User: The target is an Skp family chaperone for outer membrane proteins from Negativicoccus succinicivorans: MFKTSMMTAVLAAGTVLSACAAGTGVLNVDMALQASPKYQPMVQQMQKVEQQYAPQLKAMEADLNQMKTQQEQQQAMQGKYKALIQSYMQDREKATAALQKDLNKATQEVLRDQKLDIILAQPVQIAAKAKDEKVVDVTPEVAAKLKK

The starting design is an 85-residue minibinder: SLFKFAKNQVSKAIEKRINDDDADEAARFYAIFESRLEKLEKDDDDDDDDDDSRLSLLVRIIAFIFDYEDNGGNEEILEQIFFLV

Predicted starting complex, target first:
Amino acid sequence: MFKTSMMTAVLAAGTVLSACAAGTGVLNVDMALQASPKYQPMVQQMQKVEQQYAPQLKAMEADLNQMKTQQEQQQAMQGKYKALIQSYMQDREKATAALQKDLNKATQEVLRDQKLDIILAQPVQIAAKAKDEKVVDVTPEVAAKLKK
Amino acid sequence: SLFKFAKNQVSKAIEKRINDDDADEAARFYAIFESRLEKLEKDDDDDDDDDDSRLSLLVRIIAFIFDYEDNGGNEEILEQIFFLV
Repeated sequence: MFKTSMMTAVLAAGTVLSACAAGTGVLNVDMALQASPKYQPMVQQMQKVEQQYAPQLKAMEADLNQMKTQQEQQQAMQGKYKALIQSYMQDREKATAALQKDLNKATQEVLRDQKLDIILAQPVQIAAKAKDEKVVDVTPEVAAKLKK
Repeated sequence: SLFKFAKNQVSKAIEKRINDDDADEAARFYAIFESRLEKLEKDDDDDDDDDDSRLSLLVRIIAFIFDYEDNGGNEEILEQIFFLV
């Protein structure tokens, strides 16, 4: 009866195949943005936009509060107030555009550097995950890229 | 009221997404909007009674819903900074 010599070299040289499941990053956007030198100028410009539009938005709210149906309110918002809302939203976008581009670039670089499939913005609670699922807080890495 | 209009628009958007076979990221954003509106209702009389900040949030939520629903759910309009500041 021959003892079969185990292919011990195969088992001993066997590399544990670490199958990393899809990696997920979580990002606190507000914390990361505060690292940028563009953050405070953006906040100041946003305050200016809010002050500029506040009287018109308040008048719009008062008008909508006097309407009796949701259908009337929707018709007003998509009709006579549409231009006001579009102008307001465009001015907000102009104020945030440069920092938004920096954030998009930084998150894409971190996604690539950390080999993640997705980065979820905002604080999230994870109800469940698979044992081999990676969840990485990428806030420091994104903040570091925004400091430039 | 504008608050109730905004709540109704969020509820309608959530209901539409639940009736689709595909769960998507837009439905998660609408749930976040609902949570923000509930927090606004509870904090109305507490610390900082800033009517301008409340109004700004309501308008942004409504405008997002109209733009997103009109453009067929373009994910590019899910801008994070747009809703933080």

How does it sit?

Expert: Every verdict on binding here reflects how a predicted interface scores, and the structures too are computed rather than measured. Binder helix 3 lays Leu55, Val59, Ile62, Ala63 and Phe66 along a helical target surface that includes Leu57, Met77, Ile85, Tyr88 and Met89. Binder Asp52 and Arg54 form salt bridges with target Lys58 and Glu61, while binder Ser56 hydrogen-bonds to target Glu50 and Tyr88. From helix 1, Leu2, Phe5 and Asn8 meet the target between Glu61 and Met77.

User: What does p.Asn8Gln + p.Asp52Glu + p.Leu55Trp do?

Expert: It scores far below the start, which remains the incumbent. No reliable pose emerges. Leu55 normally fits against target Leu57, Lys58 and Glu61, where tryptophan may be too bulky, but the binder's partners for target Gln70 and Lys58 also lengthen.

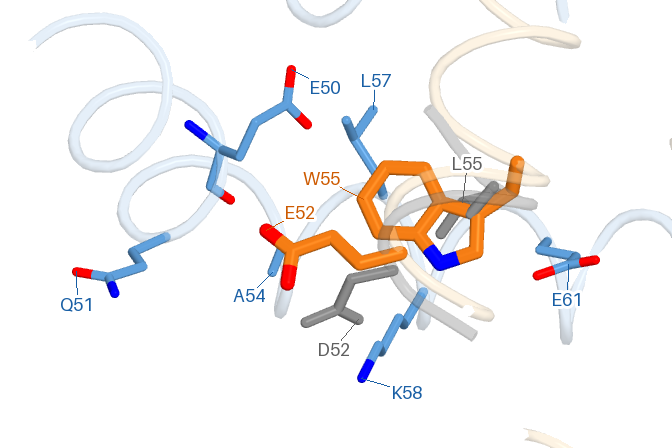
Substitutions p.Leu55Trp + p.Asp52Glu near target Leu57, Lys58 and Glu61, with old side chains gray, new ones orange and target residues blue. The close-ups each come from a single predicted structure, whose polar contacts are dashed; the text goes by what most predictions agree on, which may be fewer bonds.

User: And p.Phe66Met + p.Leu84Asn?

Expert: This scores above the start and becomes the incumbent. Flexible Met66 keeps the ring's contacts with target Met77 and Gln78, while position 84 has no stable partner either way. The pose shifts: Asp70 pairs with target Lys82, and helix 4 brings Phe82 and Phe83 onto target Ala121 and Leu99. That broader interface may explain the gain.

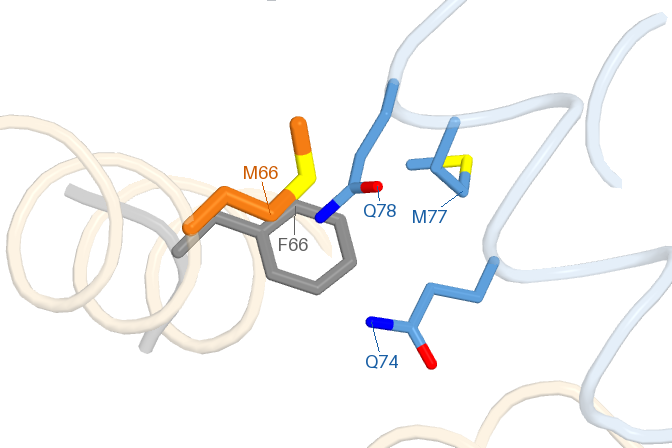
Substitution p.Phe66Met beside target Gln74, Met77 and Gln78.

User: How does p.Lys16Glu + p.Gln80Arg fare?

Expert: It scores below the incumbent. Gln80 only grazes the target, whereas Arg80 forms a salt bridge with target Glu93. Position 16 stays off the interface, so the contacts don't explain the drop.

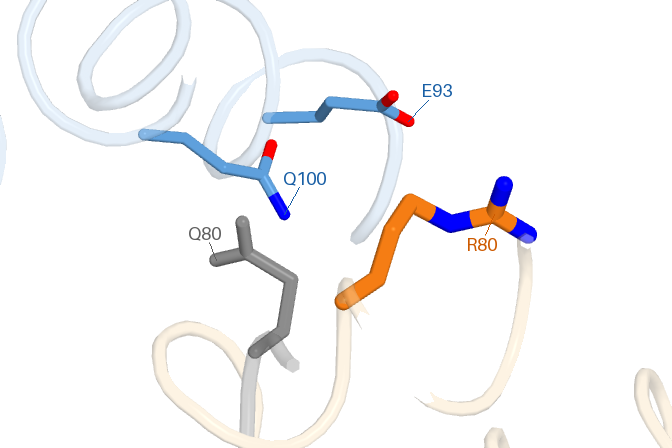
Substitution p.Gln80Arg near target Glu93 and Gln100, with the old binder overlaid on the new pose.

User: What about p.Asp52Glu + p.Ala63Asn + p.Glu79Ile + p.Val85Leu?

Expert: That round also scores below. The pose moves and terminal Leu85 settles against target Leu33 and Met42, but the salt bridges to target Lys58 and Lys82 disappear, as does Glu79's hydrogen bond to target Asn104. These polar losses may outweigh the new packing.

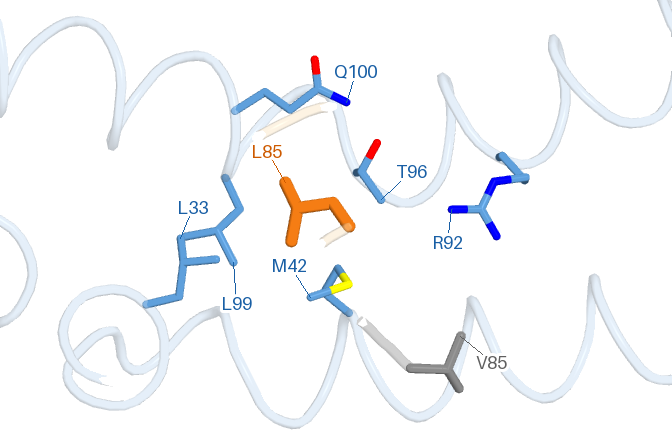
Substitution p.Val85Leu near target Leu33, Met42 and Thr96, with the old binder overlaid on the new pose.

User: And p.Phe5His + p.Leu55Asp + p.Asp70Ile + p.Asn84Arg?

Expert: The score falls far below the incumbent's, with no dependable pose. Phe5, which lies against target Gln73, Gln74 and Met77, and Leu55 both turn polar, and the charge facing target Lys82 vanishes. Any of these could matter.

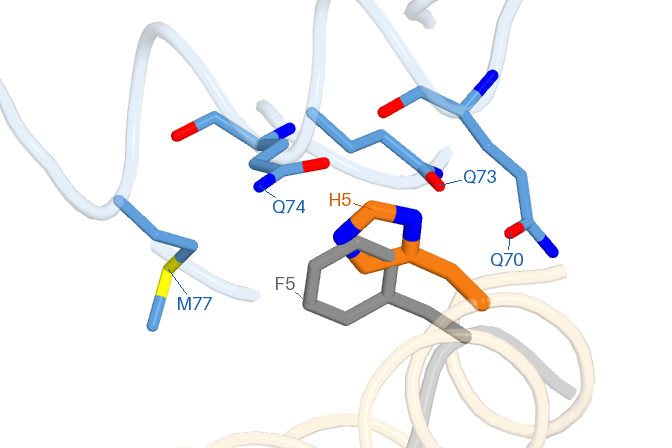
Substitution p.Phe5His on the earlier pose, near target Gln73, Gln74 and Met77.

User: What happens with p.Lys4Ile + p.Val59Tyr + p.Glu79Pro + p.Phe83Met?

Expert: It scores far below, and its placement is uncertain. Tyrosine may crowd Val59's space between target Leu57 and Tyr88. Proline may distort helix 4, which also loses the ring resting on target Leu33 and Met42.

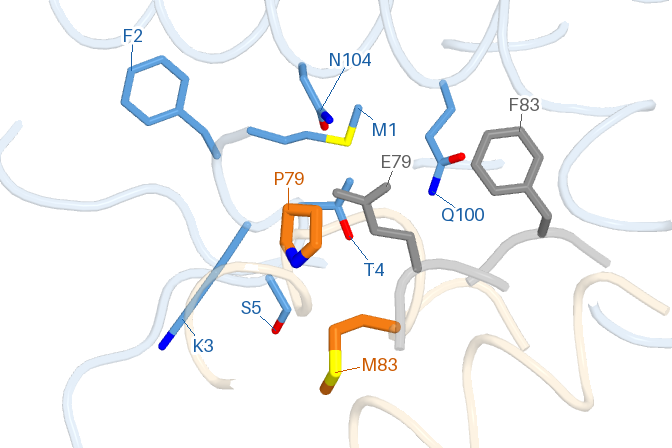
Substitutions p.Phe83Met + p.Glu79Pro on the earlier pose, near target Gln100 and Asn104.

User: And p.Arg28Lys + p.Ala63Asn + p.Met66Gln + p.Asp70Trp?

Expert: Again the score is far below, without a trustworthy pose. Polar amides probably suit target Met77 and Met89 less well than the nonpolar groups they replace, and tryptophan cannot form a salt bridge with target Lys82.

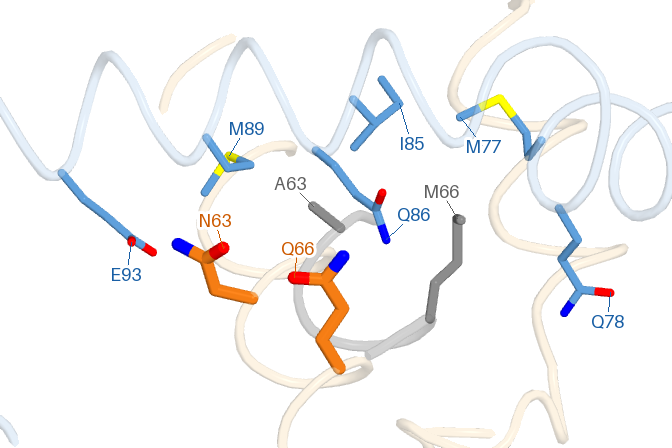
Substitutions p.Met66Gln + p.Ala63Asn on the earlier pose, near target Met77, Ile85 and Met89.

User: How about p.Ala31Arg + p.Met66Ile?

Expert: The pair scores below the incumbent. Arg31 in helix 2 reaches target Val124, but Ile66 keeps only target Gln78, perhaps because its shorter, branched chain cannot reach target Met77. Binder Phe83 also loses contacts.

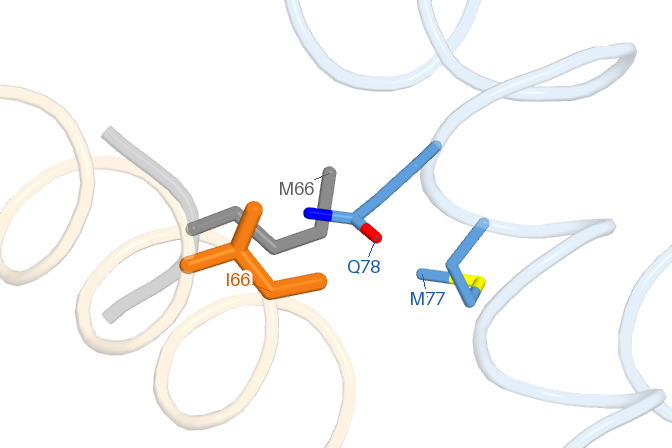
Substitution p.Met66Ile beside target Met77 and Gln78.

User: What does p.Asp70Glu + p.Gln80Arg + p.Val85Leu give?

Expert: It scores above the incumbent and replaces it. Glu70 keeps the bridge to target Lys82, Arg80 adds one to target Glu93, and Leu85 finds no lasting partner. In a shifted pose, Phe64 meets target Met89 and binder Asn84 hydrogen-bonds to target Thr96. Arg80 and Leu85 each appear in earlier losing rounds, so their company seems to matter.

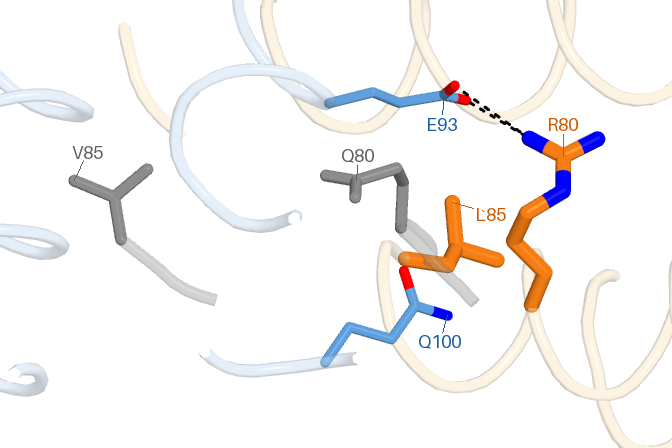
Substitutions p.Gln80Arg + p.Val85Leu with target Glu93 and Gln100, the old binder overlaid on the new pose.

User: And p.Lys12Thr + p.Leu55Ser?

Expert: This scores below the new incumbent. Ser55 trades leucine's packing for a hydrogen bond to target Glu61, probably leaving target Leu57 less covered. Position 12 gives up only a glancing contact with target Gln74.

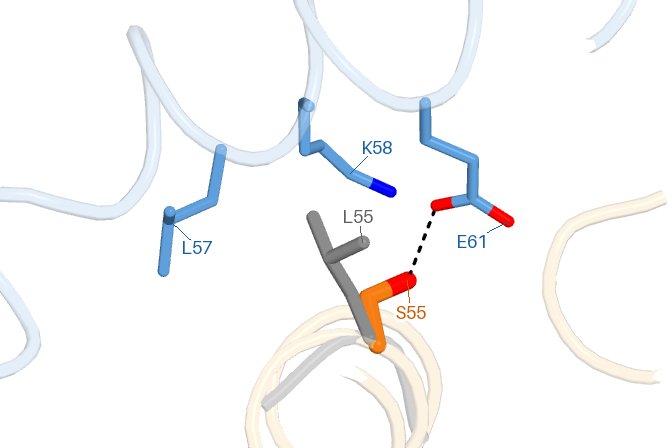
Substitution p.Leu55Ser beside target Leu57, Lys58 and Glu61.

User: What about p.Ser11Asp + p.Glu34Gln + p.Ser53Glu?

Expert: It scores below, for no clear reason. None of these positions holds a target contact before or after, although Asn84 loses its hydrogen bond to target Thr96.

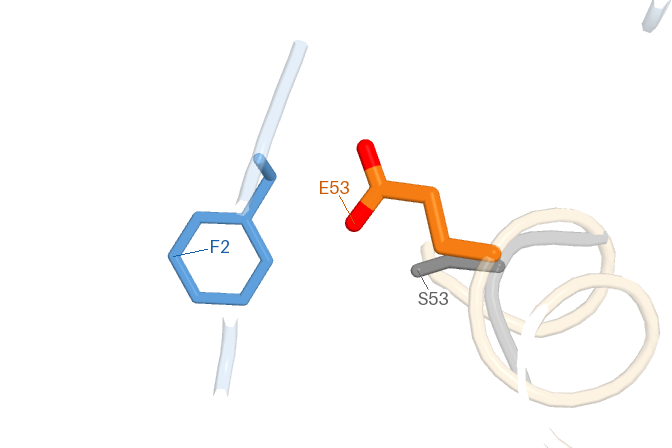
Substitution p.Ser53Glu with target Phe2.

User: How does p.Phe33Ala + p.Ala63Gly + p.Phe82Ala + p.Asn84His do?

Expert: The variant scores below the incumbent. Gly63 only brushes target Met89, Ala82 loses target Gln122, and His84 bonds to target Glu93 instead of Thr96. Position 33 is outside the interface. The pose shifts, taking Phe64 off target Met89 and binder Met66 off target Met77, which may be the cost.

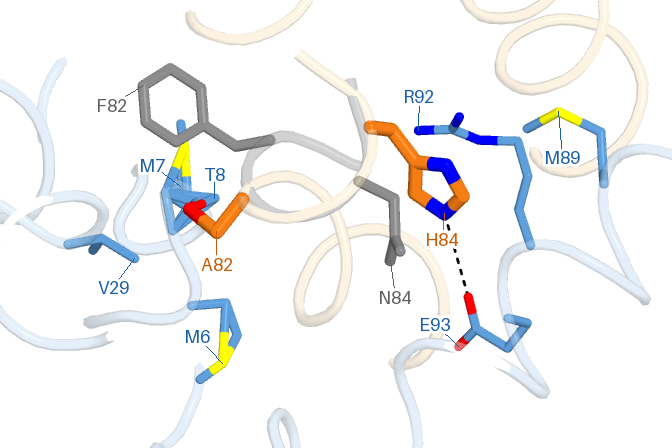
Substitutions p.Asn84His + p.Phe82Ala with target Val29, Arg92 and Glu93.

User: And p.Phe5Ser + p.Leu55His + p.Ser56Leu + p.Phe83Tyr?

Expert: It scores far below and has no settled pose. The hydrophobic Phe5 and Leu55 go, leucine cannot make Ser56's hydrogen bonds to target Glu50 and Tyr88, and the ring facing target Leu33 and Leu103 gains a hydroxyl. Their effects can't be separated.

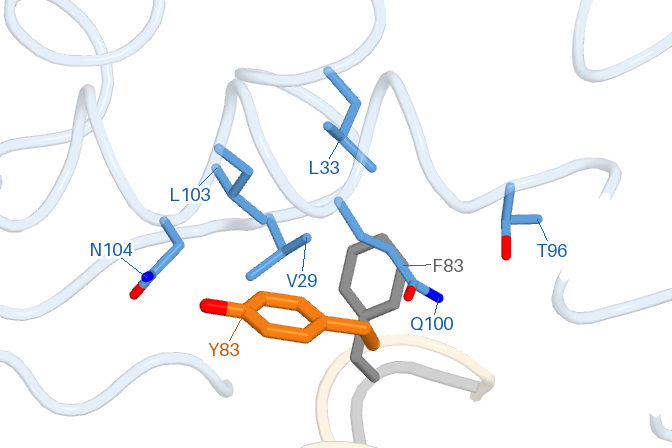
Substitution p.Phe83Tyr among target Leu33, Gln100 and Leu103.

User: What comes of p.Asp43Ala + p.Glu70Asp + p.Ile81Ala + p.Asn84Leu?

Expert: A score below the incumbent's. The shorter Asp70 misses target Lys82 here, though it reaches in an earlier design, and Leu84 drops the hydrogen bond to target Thr96. Positions 43 and 81 make no stable target contact.

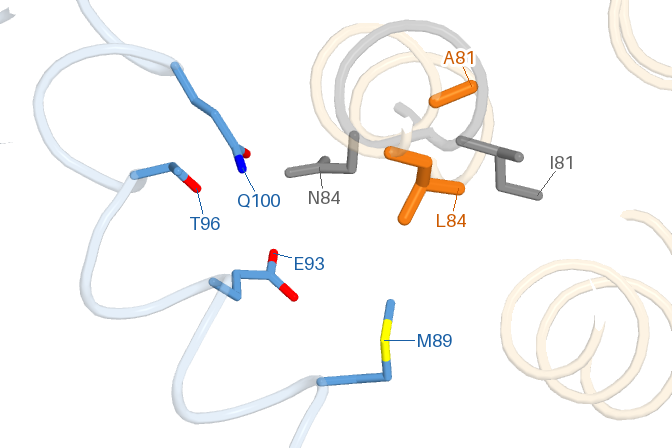
Substitutions p.Asn84Leu + p.Ile81Ala near target Met89, Glu93 and Thr96.

User: And p.Leu55Ile + p.Phe64Ile + p.Phe82Leu?

Expert: It scores about level with the incumbent, which stays. Ile55 keeps leucine's partners, Ile64 only skims target Met89, and Leu82 moves from target Gln122 to Val29 and Ala121. These hydrophobic exchanges appear tolerated together.

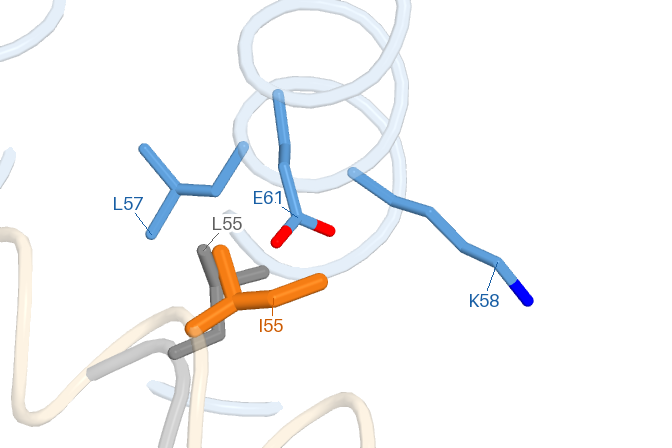
Substitution p.Leu55Ile beside target Leu57, Lys58 and Glu61.

User: What about p.Leu2Asn + p.Asp52Trp + p.Arg60Asp + p.Ala63Ile?

Expert: That scores far below, with no credible pose. Asp60 might ease repulsion from target Arg92, but Trp52 removes the charge paired with target Lys58, and Ile63 may crowd target Met89.

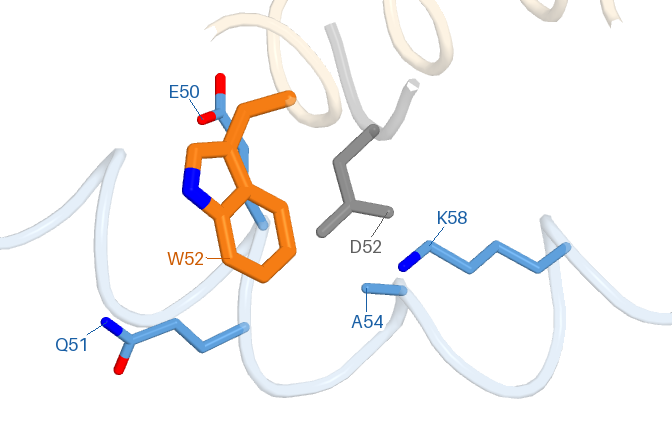
Substitution p.Asp52Trp near target Glu50, Ala54 and Lys58.

User: How does p.Leu2Tyr + p.Glu70Ser fare?

Expert: It scores far below the incumbent. Tyr2 keeps leucine's contacts and adds target Met60, Leu64 and Met77, while Ser70 loses target Lys82. The missing salt bridge is a plausible cause, though tyrosine can't be ruled out.

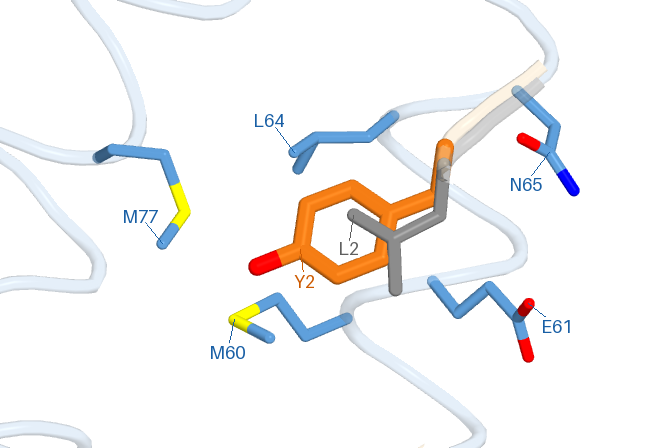
Substitution p.Leu2Tyr among target Met60, Glu61, Leu64 and Met77.

User: And p.Asp22Lys + p.Glu34Gln + p.Ala63Gly + p.Phe82Ala?

Expert: This scores above the incumbent and takes its place. Gly63 eases off target Met89 and Ala82 leaves target Gln122, while binder Val59 gains target Ile85 and binder Gln9 hydrogen-bonds to target Gln74. Positions 22 and 34 shed negative charge away from the interface. Gly63 and Ala82 also occur in a losing round, so the accompanying substitutions apparently make the difference.

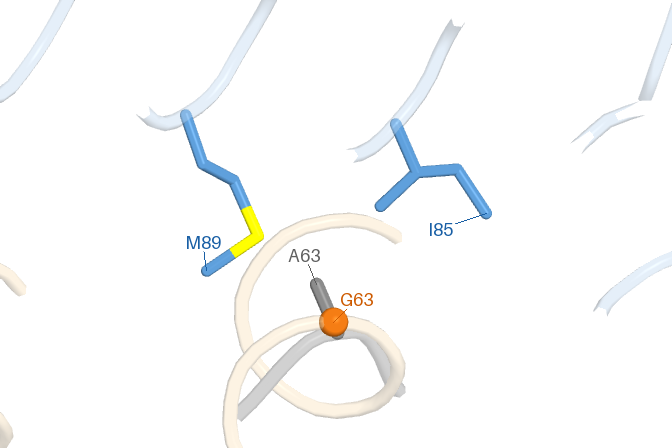
Substitution p.Ala63Gly beside target Ile85 and Met89.

User: Which design is best overall?

Expert: This incumbent, which scores far above the start and has a confidently predicted interface. It carries p.Asp22Lys + p.Glu34Gln + p.Ala63Gly + p.Phe66Met + p.Asp70Glu + p.Gln80Arg + p.Phe82Ala + p.Leu84Asn + p.Val85Leu: SLFKFAKNQVSKAIEKRINDDKADEAARFYAIFQSRLEKLEKDDDDDDDDDDSRLSLLVRIIGFIMDYEENGGNEEILERIAFNL

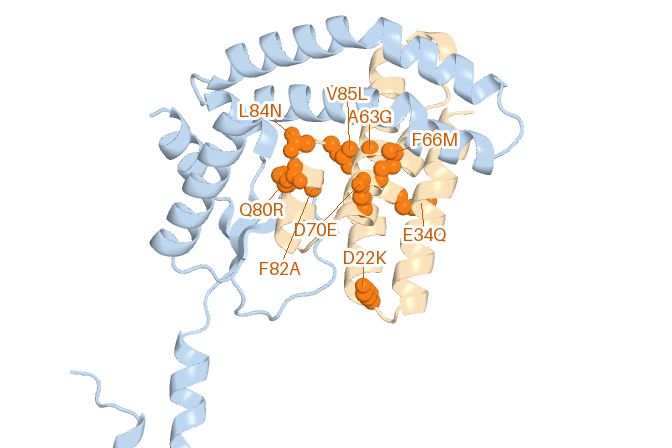
The final complex, with the target pale blue, the binder pale orange and side chains that differ from the start as orange spheres.

User: What does this target want from a binder?

Expert: Every round combines substitutions, so single-position preferences are inferences. The predictions favor a nonpolar helix 3 face: leucine or isoleucine at 55 against target Leu57, compact Val59 against target Ile85 and Tyr88, a small residue at 63, and methionine at 66 reaching target Met77. Two binder rings flank it, Phe5 on target Met77 and Phe83 on target Leu33 and Leu103.

They also favor acids at 52 and 70 for target Lys58 and Lys82, serine at 56 for target Glu50 and Tyr88, and asparagine at 84 for target Thr96. They disfavor combinations that put polar residues at 5, 55 or 66, add bulk at 55, 59 or 63, replace Phe83, or remove the charge at 70, even when new contacts appear elsewhere.